# Fitting antibody loops to a charged surface on ribosomal protein uL18

How can a binder grip hydrophobic side chains that lie among glutamates and lysines? It has to cover the nonpolar surface while leaving nearby charges either paired or in water. That is the problem at this largely helical site on large ribosomal subunit protein uL18, from bacteria of the candidate phyla.

Target sequence: MKQRTKQALRKRRQQRIRAKISGSEIRPRIAVFRSHQHLYVQFIDDTKGQTLVSASDKELENGTPIEKARQLGLIAAKKAQEKHIAQAVFDRSGYAYHGRVKAIAEGIREGGLQV

Starting antibody Fv: VH: QVQLVQSGAEVKKPGSSVKVSCKASGGSISTRGISWVRQAPGQGLEWMGWILASFDVTNYAQKFQGRVIITADESSNTAYMELNSLKSEDTAVYYCAKAEKGKGSSDWLRSLFQFGIWGQGTMVTVSS VL: DIVLTQTPLSLPVSLGDQASISCRSSQSVVHSNGNTYLHWYLQKPGQSPKLLIYKVSNRASGVPDRFSGSGSGTDFTLKISRVEAEDLGVYFCSQVTLVLTLTFGAGTKLELK

Folding the sequences together gives this model.
């Protein structure tokens, strides 16, 4: 068996195994980013490399970090609904699913998106 | 002290559009949102929709979806409500309303619907 | 959609009477954080509505203590311990949903006998 063929199959398998959750226009990928000071959420169409929705907690008033994260999720869901997005898939590869990341997901569901 | 001042009364024909303005003074329009509420003669209050300009978010009551457009101009501190395809049933007083500046709530977004500040109302009459 | 049903639609009173106005929601309006975003407004003739009670039982600034709100779940009440002439008008309850949509009750007219 050719060595090039084995390497190509192994690389393809690794890419499939290591592939992150992929988003589309109908079911975008939700990515969460944390800076030192702020929390950000994006809804991404990976098929076009396009961000469909973007929001941050920079202008949210009042509340604990968890409460702000939940409200950020609600805001992001409302923005997504304006673009006729009804569902999304959450990307867990960057951060543990607890605390603020979980609160964002809860806020998005409260806002009416299927996640 | 925050005040909301609305544009003057209008008389419109069926099929036309109306755009009502709501200028805030003594506070920013962009950070606490503006709701629009109407009241037909002798009738109750009807929420039409809301804008939170700081987040570029609008939300409309289902009844008005597709006919109402709510916008804000942060530079003039003014919100607008445009209602299209007017019918005689759209004859009403149109109010803008917002929450007062408040302290500490675990659900700040829903507190924005506690309308402590109202405009004076704008009568829109739709007649042929 | 959440429907708020107010009773009575008209409440004739004499000055000095106690008055009680009901607002019943078609489903629970208690938020998962334990808050209930149920508010009361008074609209006097020829005026804009004015916030009276917020979050069930909290009086807005400048509202006399003869006004009180109570209730939970789906059943809410506004009470006026001694009606005064300035209390006459139409009372509306309101609620906001988890998806940030708002509804009003149909109103209760408080008027002299």
């Amino acid at each position: 068996m050719k060595q090039r063929t084995k390497q190509a199959l192994r690389k393809r398998r690794q890419q499939r195994i290591r592939a992150k959750i992929s988003g589309s226009e109908i079911r975008p990928r939700i990515a969460v980013f944390r800076s030192h000071q702020h929390l950000y959420v994006q809804f991404i169409d990976d098929t076009k490399g396009q961000t469909l929705v973007s929001a941050s907690d920079k202008e949210l008033e009042n509340g604990t970090p968890i409460e702000k994260a939940r409200q950020l999720g609600l805001i992001a869901a409302k923005k997504a609904q304006e673009k006729h997005i009804a569902q999304a898939v959450f990307d867990r590869s960057g951060y543990a699913y607890h605390g603020r990341v979980k609160a964002i997901a809860e806020g998005i569901r409260e806002g009416g998106l299927q996640v | 002290q925050v005040q909301l001042v609305q544009s003057g009364a209008e008389v419109k024909k069926p099929g036309s559009s109306v755009k009502v303005s709501c200028k805030a003074s003594g506070g920013s329009i962009s950070t606490r949102g503006i709701s629009w509420v109407r009241q037909a003669p002798g009738q109750g209050l009807e929420w039409m929709g809301w804008i939170l300009a700081s987040f570029d978010v609008t939300n409309y009551a289902q009844k008005f979806q597709g006919r109402v457009i709510i916008t804000a101009d942060e530079s003039s501190n003014t919100a607008y409500m445009e209602l299209n395809s007017l019918k005689s049933e759209d004859t009403a007083v149109y109010y803008c309303a917002k929450a007062e500046k408040g302290k500490g709530s675990s659900d700040w977004l829903r507190s924005l619907f506690q309308f402590g500040i109202w405009g004076q109302g704008t009568m829109v009459t739709v007649s042929s | 959609d959440i429907v708020l049903t107010q009773t009575p639609l008209s409440l004739p009173v004499s000055l000095g009477d106690q008055a009680s106005i009901s607002c019943r929601s078609s489903q629970s309006v208690v938020h998962s954080n334990g808050n209930t975003y149920l508010h009361w407004y008074l609209q006097k003739p020829g005026q804009s509505p004015k916030l009276l009670i917020y979050k069930v039982s909290n009086r807005a600034s400048g509202v006399p203590d003869r006004f009180s709100g109570s209730g939970s779940g789906t059943d809410f009440t506004l009470k006026i311990s001694r009606v005064e002439a300035e209390d006459l008008g139409v009372y509306f309850c309101s609620q906001v949903t988890l998806v940030l949509t708002l509804t009003f009750g149909a109103g209760t007219k408080l008027e002299l006998k």

Numbering runs sequentially along each chain rather than by an antibody scheme. Binder residues are always labelled heavy or light, and unlabelled residues belong to the target. All structures and binding effects here are model predictions, so experiments might show something different.

At the outset, heavy F55, V57, W108 and L109 and light L100 together cover L60, L74 and I75. Polar contacts reach E61, Q71, K78 and E82. Each mutant is built from the current lead and compared with it, beginning with the starting design.

## The acidic loop and the edges of the site

With heavy R32->Y and heavy F55->E, predicted association with the target deteriorates sharply. In the current lead, heavy R32 in CDR-H1 forms a salt bridge with E61, and heavy F55 in CDR-H2 rests against E59, L60 and I75. The mutant cannot be placed reliably. Trading an aromatic ring for a carboxylate beside acidic and hydrophobic residues is plausibly costly, but the tyrosine may also contribute.

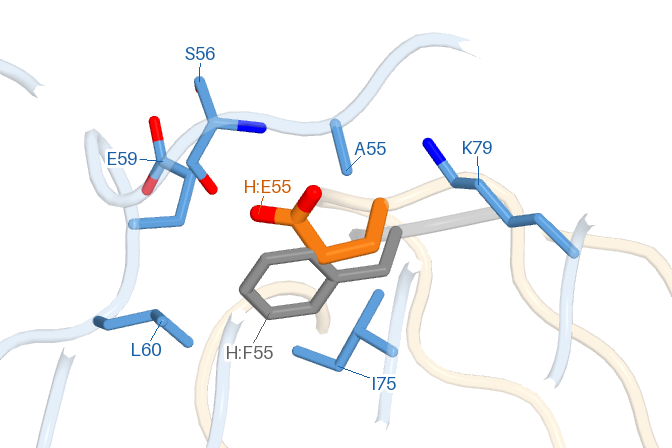
Heavy F55->E near target E59, L60, I75 and K79, with the old side chain gray, the new one orange and target residues blue. The close-ups each come from a single predicted structure, whose polar contacts are dashed; a bond that most other predictions lack is treated as absent in the text.

The computed verdict on heavy R32->K is neutral for binding. Lysine keeps the positive charge and the salt bridge with E61, which probably explains the tie. Elsewhere, heavy N59 gains packing and a hydrogen bond with K78. The current lead keeps its arginine.

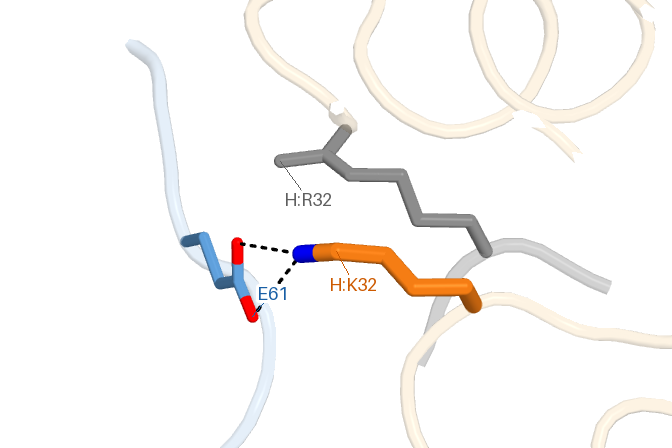
Heavy R32->K beside target E61.

Heavy T58->I with light L98->K appears in the model to have little effect on binding. Isoleucine gives up the threonine's side-chain hydrogen bond to E82 but keeps the backbone one. In CDR-L3, the lysine only grazes L74 and E110, as the leucine does, and heavy N59 again engages K78. The hydroxyl may be dispensable, though compensation is possible. Neither substitution is kept.

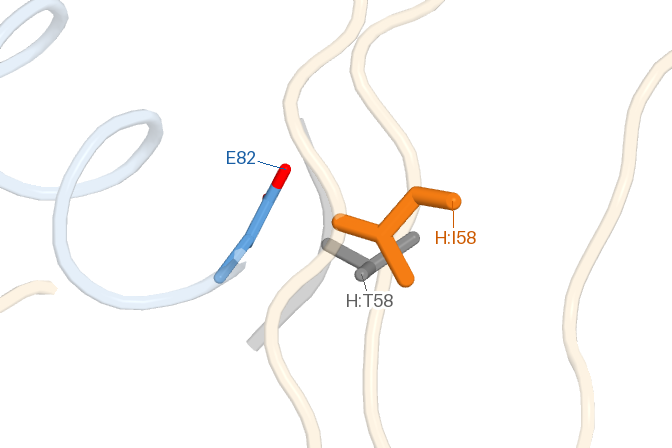
Heavy T58->I beside target E82.

## CDR-H3 and its flanking loops

Heavy W108->F with light L98->R moves predicted binding upward. The smaller ring in CDR-H3 preserves the packing on L60 and E61 and the backbone hydrogen bond to Q71. Arginine turns a glancing contact into packing and a salt bridge with E110, while heavy V57 and N59 settle against K78. Either substitution could be responsible, and both pass into the new lead.

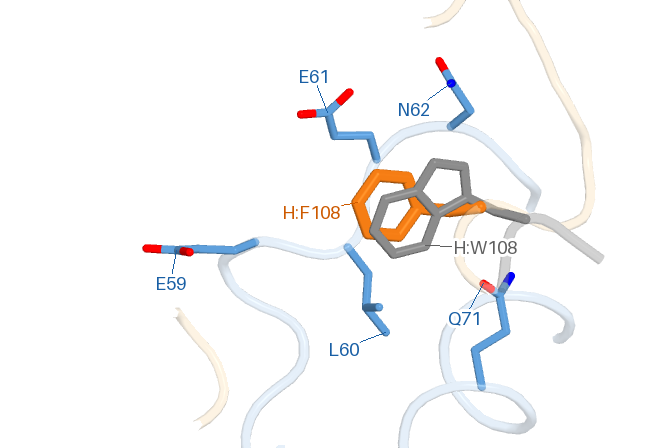
Heavy W108->F among target E59, L60, E61, N62 and Q71.

Set against the current lead, the mutant with heavy S54->R and heavy N59->K is predicted to bind far less well. Before the change, the serine brushes E59 and the asparagine lies against K78. Afterwards, no dependable binding geometry emerges. Lysine might be repelled by K78, or arginine might be too bulky despite the nearby acid.

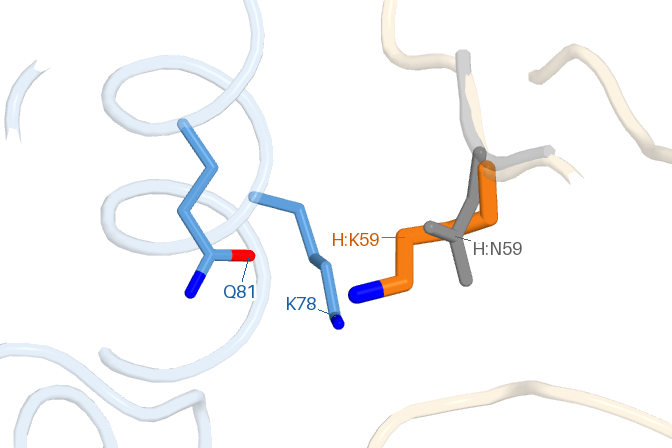
Heavy N59->K near target K78 and Q81, with the mutant laid onto the current lead's pose.

With heavy G102->R and heavy F108->W, modelled association weakens. The glycine has no stable contact, and arginine merely skims N62. Tryptophan retains L60 and the backbone bond to Q71 but loses the packing on E61. Heavy S54, heavy N59 and light R98 gain contacts, evidently without making up the difference. The larger ring may fit less well, or the loop may need glycine's flexibility.

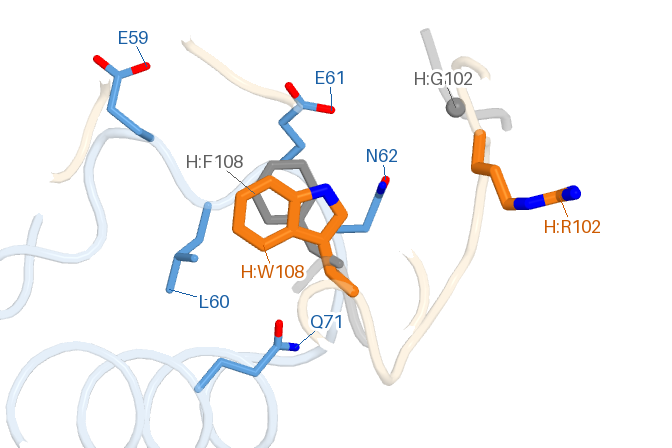
Heavy F108->W and heavy G102->R with target E59, L60, E61, N62 and Q71.

Heavy L52->I with heavy V57->H is judged strongly destabilizing for predicted binding. The leucine sits at the edge of I75, and the valine packs against K78 and K79. The mutant's position on the target is uncertain. Valine suits the hydrocarbon stems of lysines, where a larger, polar histidine may not, although the branching of isoleucine could also disturb CDR-H2.

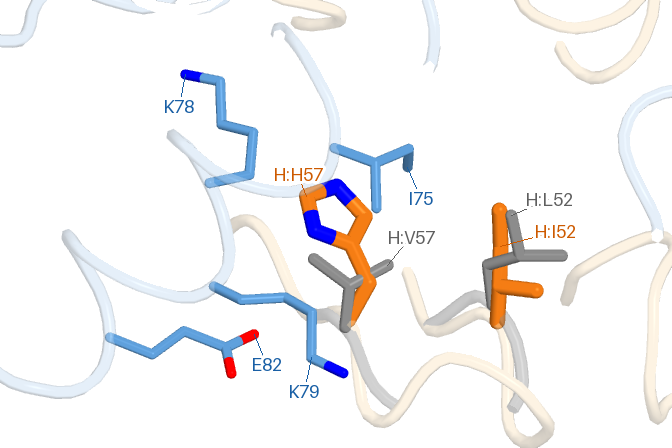
Heavy V57->H and heavy L52->I near target I75, K78, K79 and E82, overlaid on the current lead's pose.

Heavy F108->W with light V99->T appears to impair computed binding. Threonine keeps valine's backbone hydrogen bond to K78 and its packing on G111. Tryptophan keeps the phenylalanine's contacts and adds a hydrogen bond to E61, while light R98 gains one to the backbone of E110. These contacts do not explain the decline. Both mutants that restore tryptophan fare worse, which hints at a preference for phenylalanine, though each carries another substitution.

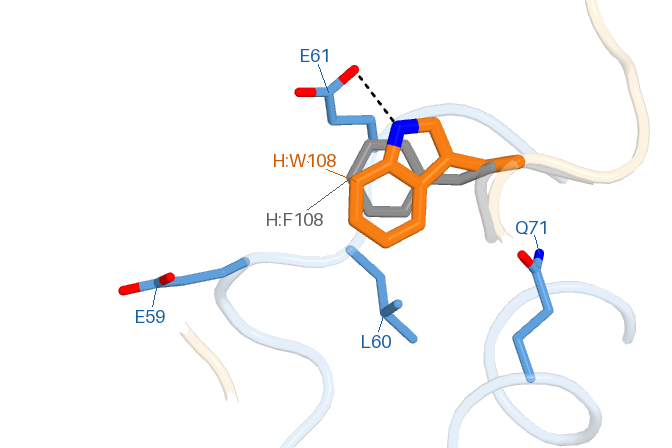
Heavy F108->W beside target E59, L60, E61 and Q71.

For heavy D56->E with light R98->L, predicted binding moves in neither direction. Either acid at heavy 56 makes only marginal contact with K79 and E82. Leucine gives up the packing and salt bridge with E110 and just reaches L74. Unless the glutamate compensates, that bridge is worth little, which again points to heavy F108 as the source of the earlier gain. The current lead stands.

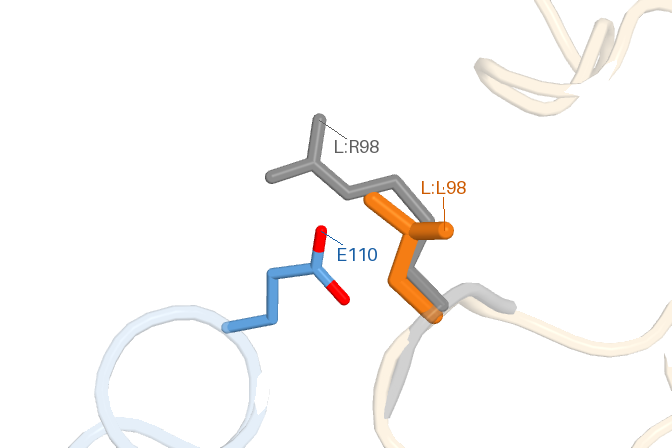
Light R98->L beside target E110.

## The periphery of the heavy-chain loops

Compared with the current lead, heavy S54->G is predicted to be the poorer binder. Serine and glycine both make only faint contact with E59, so the contacts offer no explanation. Glycine may loosen the CDR-H2 turn that presents neighbouring heavy F55.

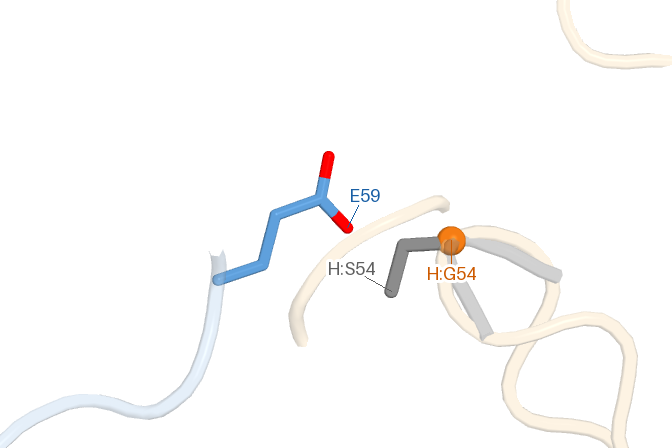
Heavy S54->G near target E59.

With heavy L52->N and heavy D56->L, expected association falls steeply. The original side chains lie at the fringe of the interface, leucine by I75 and aspartate by K79 and E82, yet the mutant finds no convincing way to sit on the target. These residues may help shape the loop, a role that swapping polar and nonpolar character could upset.

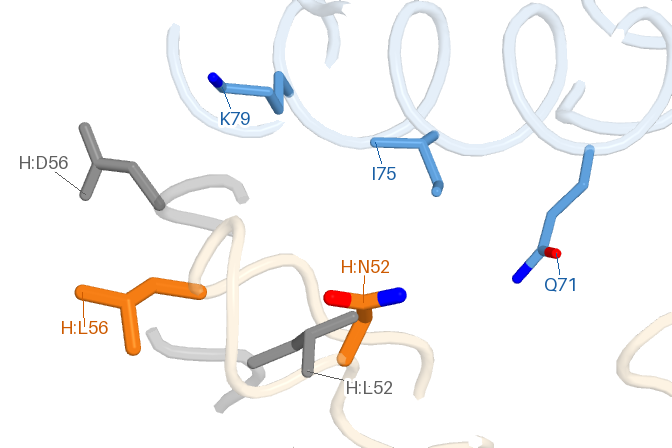
Heavy L52->N and heavy D56->L near target Q71, I75 and K79.

The computed verdict on heavy G33->N is stabilizing for binding. Neither residue makes a lasting contact with the target. Heavy S54 now packs on E59, while heavy R32 loses its salt bridge with E61. The benefit is presumably indirect, perhaps because asparagine restricts CDR-H1 or supports adjacent loops. This mutant becomes the current lead.

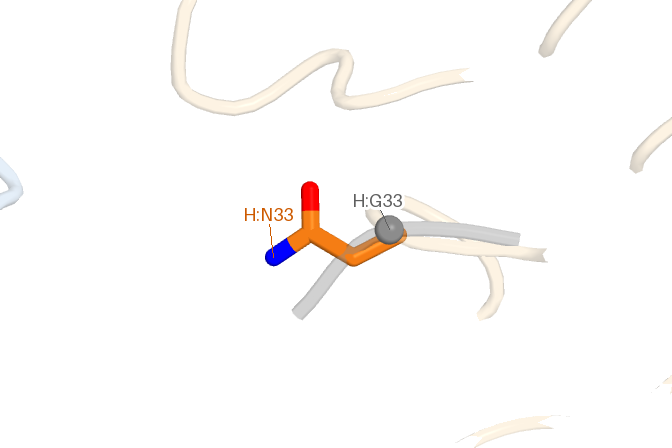
Heavy G33->N, with no target residue close enough to be drawn.

Heavy L52->F with heavy R110->D appears in the model to impair binding severely. In the current lead, the leucine grazes I75 and the CDR-H3 arginine forms a salt bridge with target E110. The mutant has no trustworthy placement. Aspartate would set acid against acid, and phenylalanine may crowd CDR-H2. Every replacement of heavy L52 fares badly, but none is tested alone.

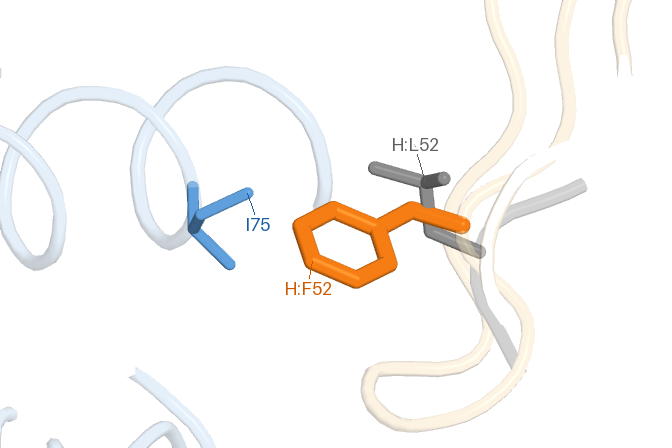
Heavy L52->F near target I75.

Heavy R32->N with heavy D107->G sends predicted binding sharply downward. The arginine by now has no persistent target contact, and the aspartate only brushes Q71, so lost contacts hardly explain why the mutant cannot be positioned with confidence. Glycine might loosen CDR-H3, or the arginine's charge might help at a distance from the acidic loop.

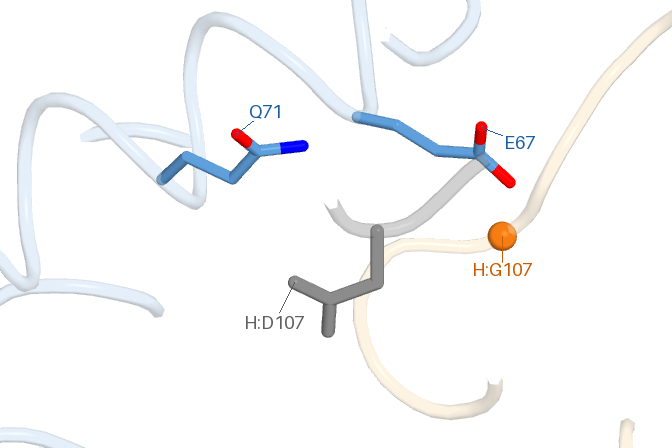
Heavy D107->G near target E67 and Q71.

## What the site asks of a binder

The best design carries heavy G33->N, heavy W108->F and light L98->R. It is predicted to bind far better than the starting design, with moderate confidence in its modelled interface.

Final sequence: VH: QVQLVQSGAEVKKPGSSVKVSCKASGGSISTRNISWVRQAPGQGLEWMGWILASFDVTNYAQKFQGRVIITADESSNTAYMELNSLKSEDTAVYYCAKAEKGKGSSDFLRSLFQFGIWGQGTMVTVSS VL: DIVLTQTPLSLPVSLGDQASISCRSSQSVVHSNGNTYLHWYLQKPGQSPKLLIYKVSNRASGVPDRFSGSGSGTDFTLKISRVEAEDLGVYFCSQVTRVLTLTFGAGTKLELK

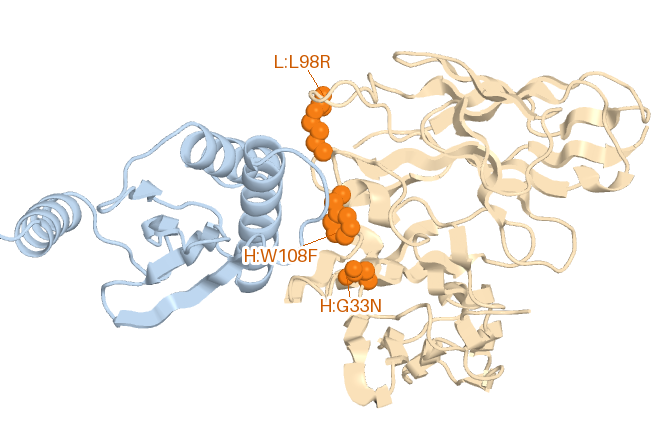
The final complex, with the target pale blue, the binder pale orange and side chains that differ from the start as orange spheres.

The predictions favor hydrophobic cover for L60, L74 and I75, supplied by heavy F55, F108 and L109 and light L100. Phenylalanine seems preferable to tryptophan at heavy 108, and compact heavy V57 suits K78 and K79. Backbone hydrogen bonds, which depend more on loop shape than on side-chain identity, run from heavy S106, F108 and L109 to Q71, heavy F55 to K79, heavy T58 to E82 and light V99 to K78. Target E110 takes a salt bridge from heavy R110 and a hydrogen bond from light H31, while the charge on light R98 seems optional.

Away from the main contacts, the predictions favor asparagine over glycine at heavy 33 and serine over glycine at heavy 54. On the weaker evidence of paired substitutions, they favor keeping heavy L52 and D107, and avoiding acids at heavy 55 and 110, a bulky polar residue at heavy 57, and lysine facing K78.